The target is a Mor transcription activator domain-containing protein from the Brucella/Ochrobactrum group.

Target sequence: MRDESNSLITELIDLLGEDGLIQLADAHGGIRLYVPSPSNVGRSQLVDTLGFDIVNKLARRYGGDGFTVPLIRDMRARRDRDQGLSNAQIARRLGIREDAVEKIFNRSPVKYRPKKKDDRQIEMFPSE

Starting minibinder sequence: SEELRRLLREIREGVARARELVARPASMEELREAIARLQELQRRIEEMIARGEISSKEKLDLETNLSYAVYLANKLERKLKKLEENQ

Every structure and binding effect described here is a computational prediction, not a measurement.

## Arg19Tyr

Does Arg19Tyr weaken or strengthen the binder's grip? It greatly weakens the predicted grip relative to the starting design, the initial reference. The binder's Arg19, on helix 1, lies against target Pro126 and forms a salt bridge with target Glu128. Tyrosine lacks the positive charge, which may be why the variant cannot be placed reliably on the target.

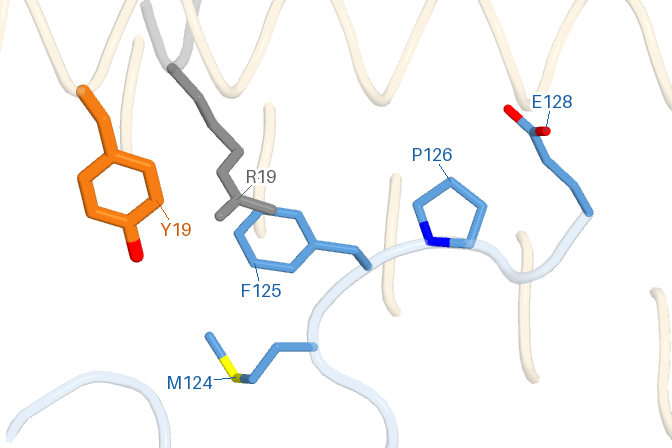
Arg19Tyr is shown with the old side chain in gray, the new one in orange, and target Phe125, Pro126 and Glu128 in blue. Only one of the repeated predictions is pictured each time, with dashes for its possible hydrogen bonds; the text goes by what most predictions agree on, which may be fewer bonds.

## Tyr71Lys

Is Tyr71Lys something I'd regret ordering? Probably; modelled binding gets far worse. Tyr71, on binder helix 3, rests against target Val47 and Phe52. Charged lysine is presumably a poor partner for these hydrophobic residues, and no dependable complex emerges.

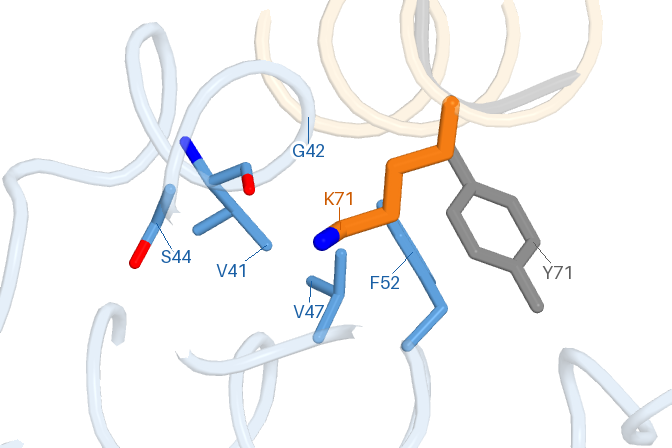
Tyr71Lys is overlaid on the reference pose near target Val47 and Phe52.

## Tyr68Asn + Lys75Gly

Would Tyr68Asn + Lys75Gly be worth keeping? No, predicted binding declines sharply, leaving the binder's position uncertain. In the reference, Tyr68 meets target Phe52 and Phe125, while Lys75 only grazes target Glu128. Asparagine removes an aromatic ring and glycine can loosen a helix, so either could contribute.

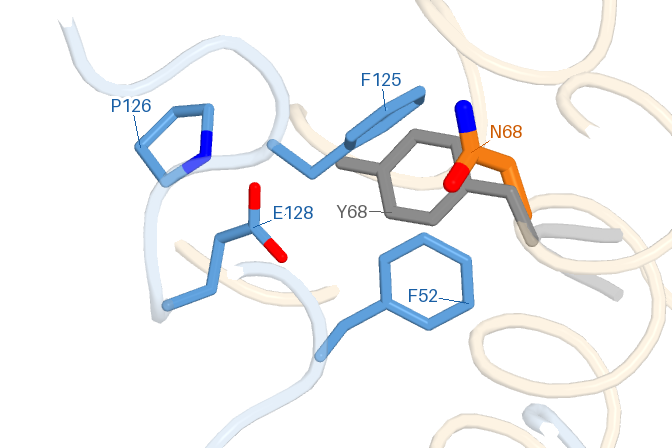
Tyr68Asn is overlaid on the reference pose beside target Phe52 and Phe125.

## Leu60Ala + Tyr68Gln

Is Leu60Ala + Tyr68Gln likely to hurt the interaction? Yes, it is predicted to hurt badly. The binder's Leu60 nestles against target Pro38 and Arg60, and its Tyr68 against target Phe52 and Phe125. Both changes remove nonpolar surface, a possible reason no clear binding arrangement remains.

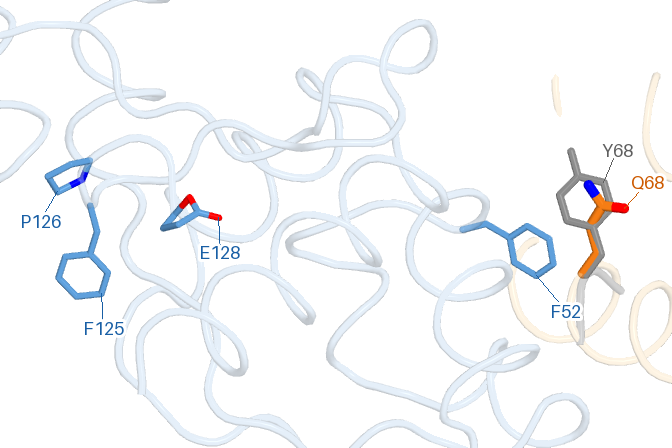
Tyr68Gln appears with target Phe52 and Phe125.

## Leu60Asp

Does Leu60Asp tighten or loosen the grip? It loosens the computed grip. Aspartate could in principle pair with target Arg60, but no reliable structure supports that. Leucine's nonpolar contact with target Pro38 and Arg60 seems more useful than an opposite charge.

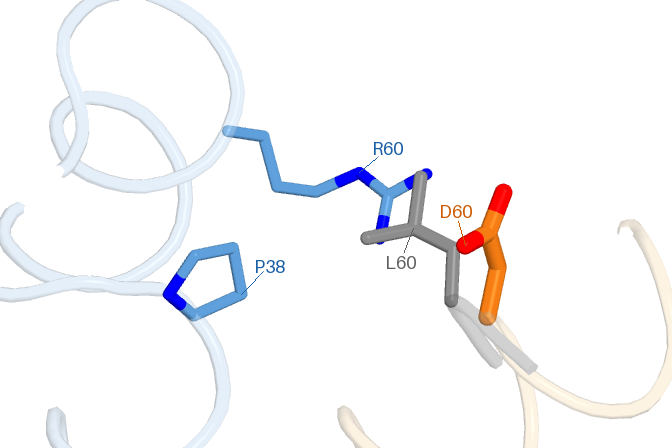
Leu60Asp is shown beside target Pro38 and Arg60.

## Glu46Lys + Ser67Gly

Would I regret ordering Glu46Lys + Ser67Gly? No, predicted binding improves, and this variant becomes the reference. The binder's Ser67 hydrogen-bonds to the target backbone at Pro38, Ser39 and Val41, whereas Gly67 only brushes the surface. Meanwhile, binder Leu66 gains contact with target Ser39 and binder Asn74 hydrogen-bonds to the backbone of target Gly42, though Tyr68 loses target Phe125. Removing the side chain may let helix 3 settle more snugly.

On binder helix 2, Glu46 has no steady target contact, and Lys46 lands near the like-charged target Arg43. That looks unhelpful, but the effects of the two changes cannot be separated.

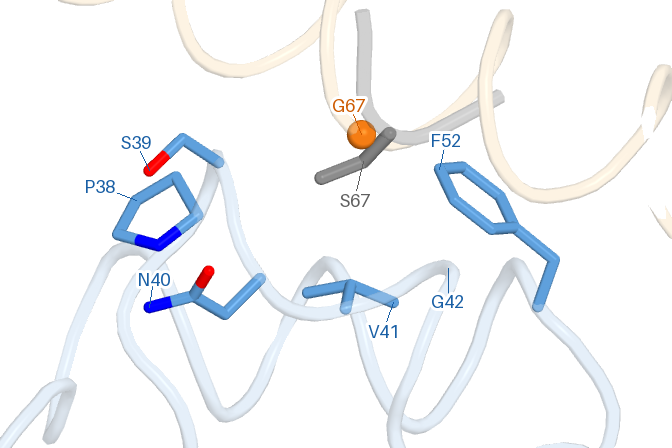
Ser67Gly is shown with target Pro38 through Gly42 and Phe52.

## Leu8Arg

If Leu8Arg were adopted, would it be worth keeping? Not especially; predicted binding barely changes, and the reference keeps leucine. Neither residue at this helix 1 position steadily touches the target. Binder Lys46 is no longer close to target Arg43, without evident benefit.

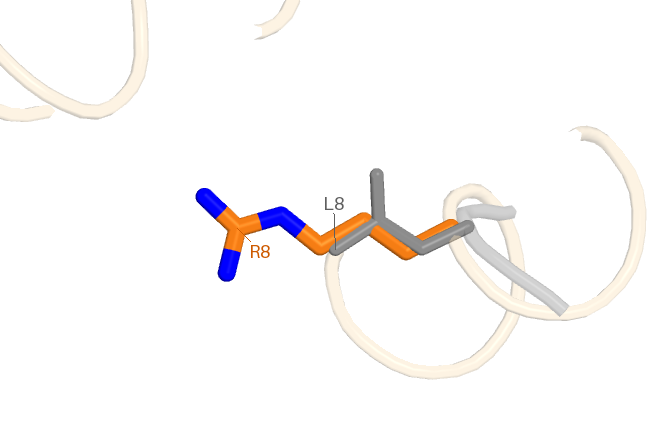
Leu8Arg is shown with no target residue near enough to draw.

## Leu60Asp + Val70Ala

Is Leu60Asp + Val70Ala likely to harm the interaction? Yes, the modelled harm is severe, with no trustworthy placement. Leu60Asp is already unfavorable in the starting design, and shortening binder Val70, which covers target Gly42, may remove further packing.

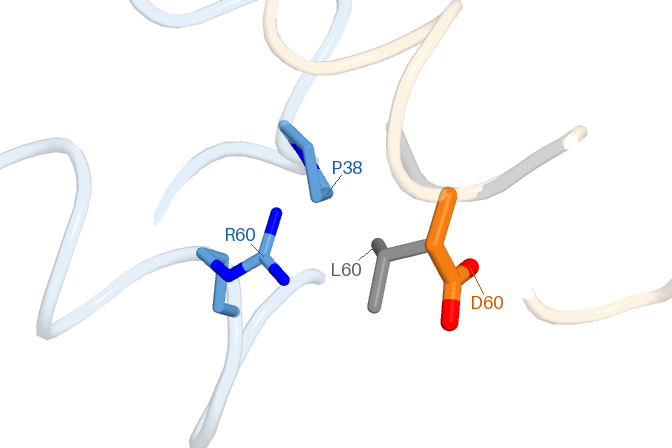
Leu60Asp is overlaid on the reference pose by target Pro38 and Arg60.

## Glu63Ile + Thr64Asn

Does Glu63Ile + Thr64Asn strengthen or weaken the grip? It weakens the predicted grip considerably. In the reference, Glu63 touches target Ser39 and Thr64 hydrogen-bonds to target Arg60. Isoleucine is nonpolar and asparagine alters the hydrogen-bond geometry, but the complex is too uncertain to show which matters.

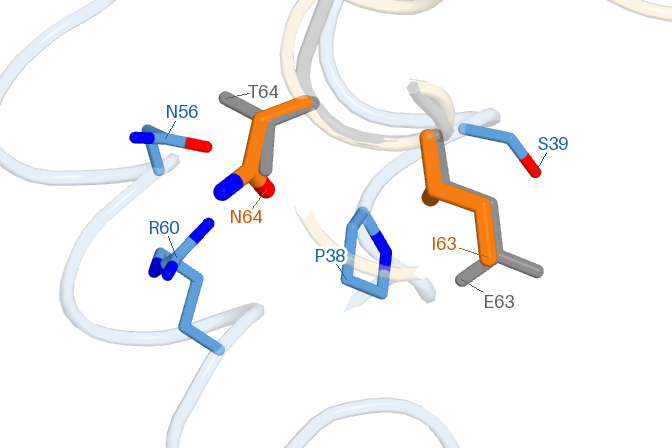
Glu63Ile + Thr64Asn is overlaid on the reference pose near target Ser39, Asn56 and Arg60.

## Leu60Ile + Gly67Ser

Is Leu60Ile + Gly67Ser an order I'd regret? Probably; computed binding gets much worse, and no convincing fit appears. Isoleucine branches closer to the backbone than leucine and may suit target Pro38 and Arg60 less well. Serine restores a side chain where glycine skims the target. The starting design accommodates that serine, so it may not be the whole explanation.

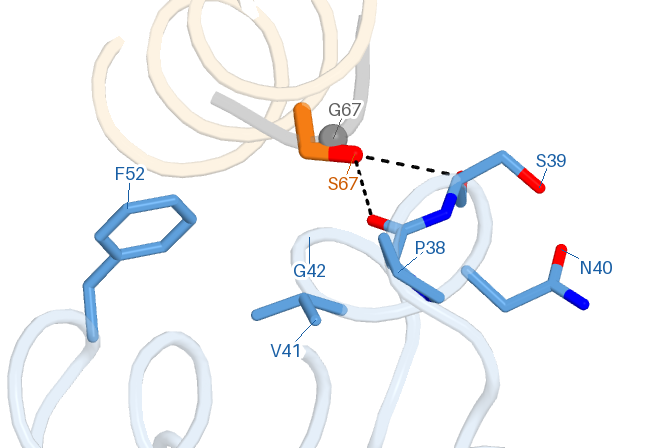
Gly67Ser appears with target Pro38 through Gly42 and Phe52.

## Gly67Asn

Would Gly67Asn be worth adopting? No, predicted binding falls steeply. Binder Gly67 lightly touches target Pro38, Ser39, Gly42 and Phe52. Asparagine probably needs more room than this spot offers, although its own contacts cannot be established.

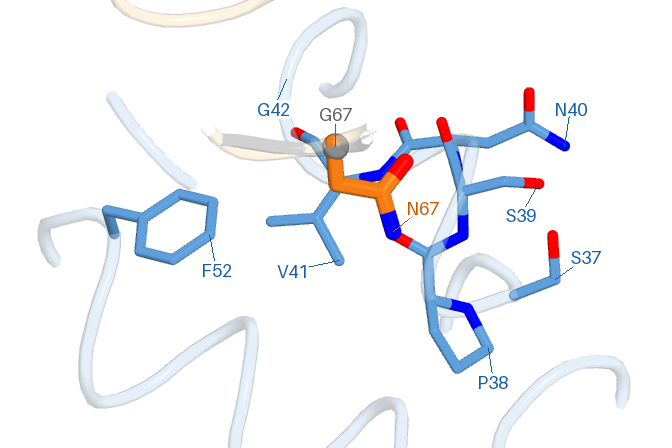
Gly67Asn is overlaid on the reference pose beside target Ser37 through Gly42.

## Leu60Glu

Should I expect Leu60Glu to hurt the interaction? Yes, the predicted loss is large, and the binder has no well-defined position. Glutamate reaches farther than aspartate, yet neither acid substitutes for leucine against target Pro38 and Arg60, suggesting a need for hydrophobic packing.

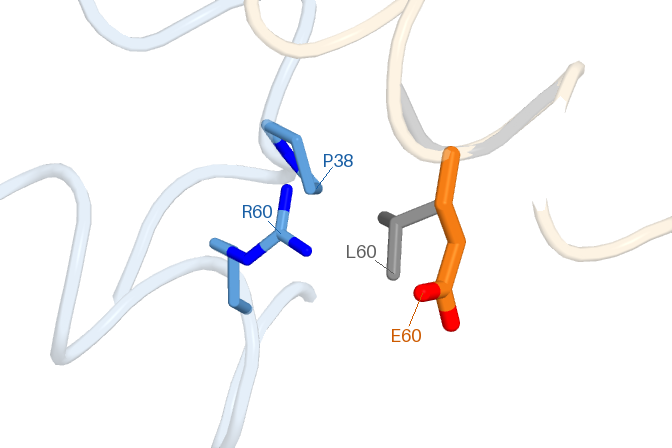
Leu60Glu is overlaid on the reference pose near target Pro38 and Arg60.

## Asp61Trp + Tyr71Trp

Does Asp61Trp + Tyr71Trp weaken or strengthen the hold? It greatly weakens the modelled hold. Binder Asp61 gives up its salt bridge with target Arg60, while a larger ring replaces Tyr71 against target Val47 and Phe52. Lost charge, added bulk or both could explain the lack of a credible complex.

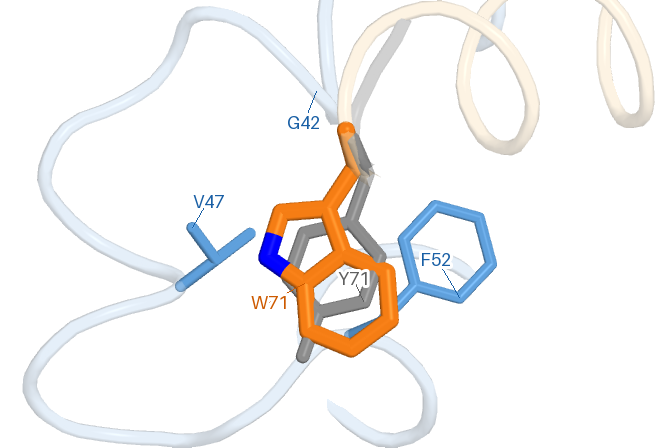
Tyr71Trp is overlaid on the reference pose with target Gly42, Val47 and Phe52.

## Val15Thr

Would I be sorry to have ordered Val15Thr? No, it improves predicted binding and joins the reference. Threonine is similar in shape to valine but more polar, and neither makes steady target contact from this helix 1 position. A backbone-to-backbone hydrogen bond appears between binder Gly67 and target Gly42. The effect seems indirect, and the contacts do not reveal how it arises.

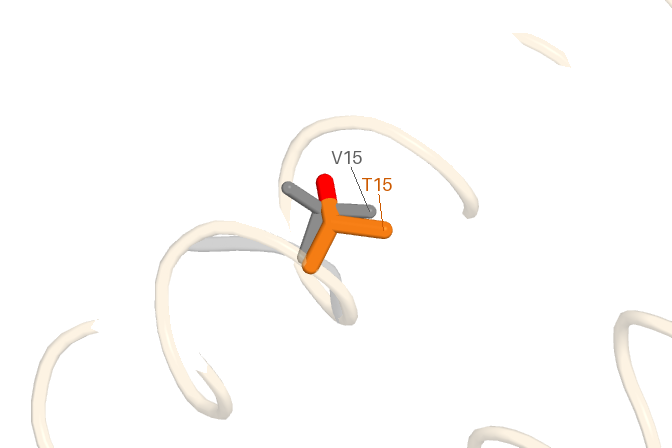
Val15Thr is shown with the earlier binder overlaid on the variant's pose and no target residue close enough to draw.

## Tyr68Gln

Is Tyr68Gln worth keeping on its own? No, computed binding declines sharply. In this reference, Tyr68 contacts both target Phe52 and Phe125. Glutamine retains only Phe52, and the bond between binder Gly67 and target Gly42 disappears. A broad aromatic ring appears better able to span the phenylalanines.

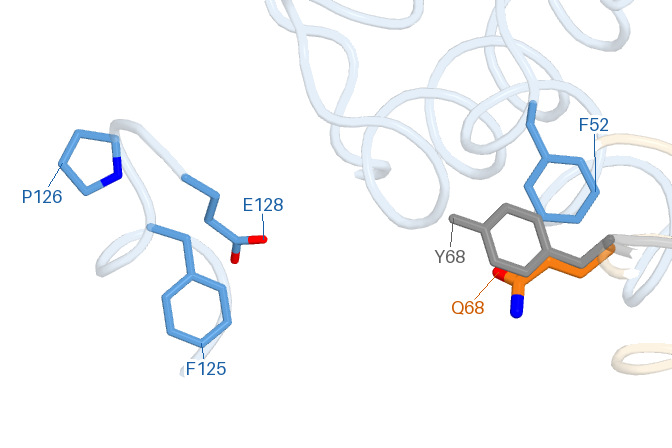
Tyr68Gln is shown near target Phe52, Phe125, Pro126 and Glu128.

## Gly67Lys

Is Gly67Lys likely to damage the interaction? Yes, the predicted damage is heavy. Binder Gly67 sits close enough to hydrogen-bond with the backbone of target Gly42. A long lysine probably obstructs that approach, and no reliable docking results.

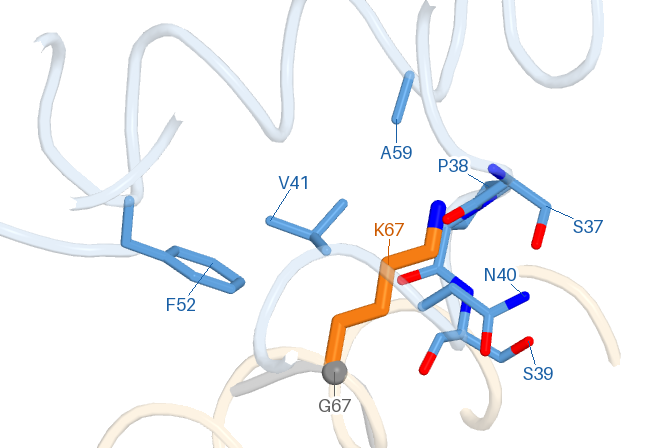
Gly67Lys is overlaid on the reference pose near target Ser37 through Val41, Phe52 and Ala59.

## Gly67Trp

Does Gly67Trp loosen or tighten the grip? It loosens the predicted grip drastically, leaving the complex unresolved. The bulkiest side chain replaces glycine beside target Gly42. With polar, charged and aromatic replacements all faring poorly, size is the likely common problem.

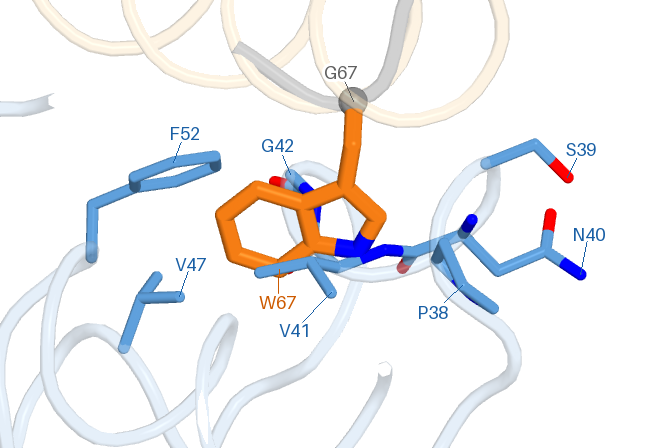
Gly67Trp is overlaid on the reference pose among target Pro38 through Gly42, Val47 and Phe52.

## Arg78Lys

Is Arg78Lys something I'd regret? Not really; modelled binding is essentially unchanged, and the reference keeps arginine. Arg78, on binder helix 3, forms a salt bridge with target Asp48, while lysine makes no lasting contact despite its matching charge. That bridge apparently contributes little.

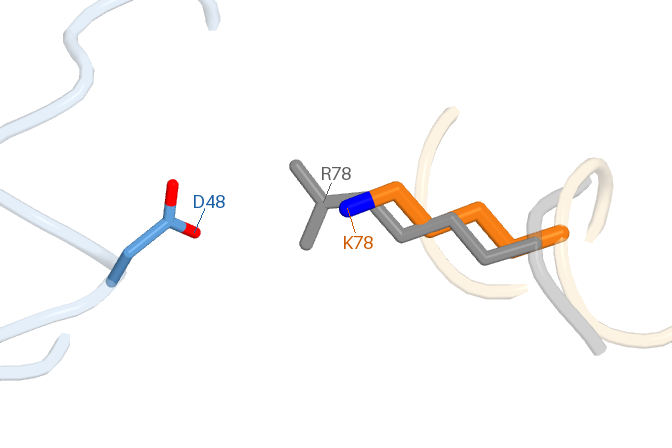
Arg78Lys is shown with target Asp48.

## Thr64Ser

If Thr64Ser were adopted, would it be worth keeping? Yes, predicted binding improves, and it enters the reference. Serine preserves threonine's hydrogen bond to target Arg60 and contact with target Phe125, and adds a hydrogen bond to target Asn56. Shedding the methyl group may give the hydroxyl more freedom.

Elsewhere, binder Arg19 gains contact with target Pro126, binder Asn65 meets target Phe125, and the binder's Leu60 backbone hydrogen-bonds to target Arg60. In exchange, binder Gly67 and Asn74 lose their bonds to target Gly42, and Arg78 loses its salt bridge.

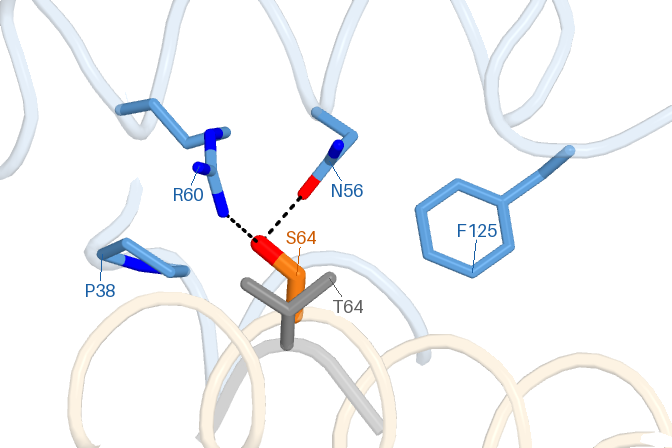
Thr64Ser appears with target Pro38, Asn56, Arg60 and Phe125.

## The resulting design

Which design comes out best? It carries Val15Thr + Glu46Lys + Thr64Ser + Ser67Gly and is predicted to bind far better than the start, with a confidently modelled interface.

Final sequence: SEELRRLLREIREGTARARELVARPASMEELREAIARLQELQRRIKEMIARGEISSKEKLDLESNLGYAVYLANKLERKLKKLEENQ

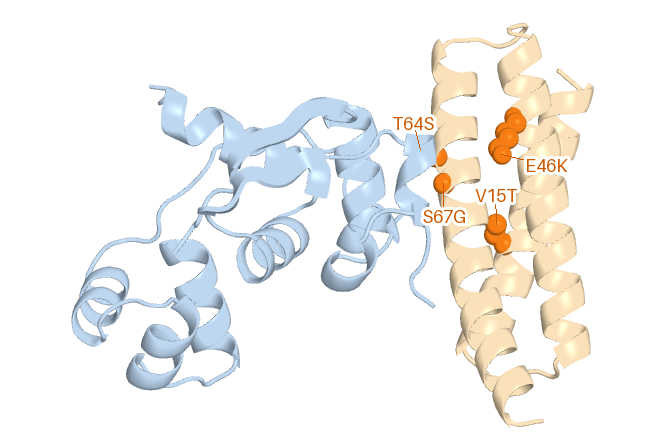
The whole final complex shows the target in pale blue and the binder in pale orange, with changed side chains as orange spheres.

What does this target want from a binder? The predictions favor an interface carried by helix 3, with leucine at 60 against target Pro38 and Arg60, tyrosine at 68 spanning target Phe52 and Phe125, and tyrosine at 71 on target Val47 and Phe52. Between them, they favor small residues: glycine at 67 for a close approach, and serine at 64 for hydrogen bonds to target Asn56 and Arg60.

The best model also retains Asp61 paired with target Arg60 and Val70 over target Gly42, though neither is tested alone. On helix 1, the predictions favor arginine at 19 near target Glu128 and, indirectly, threonine at 15. They argue against acids at binder position 60, bulk at 67, and trading the rings at 68 and 71 for polar or charged chains.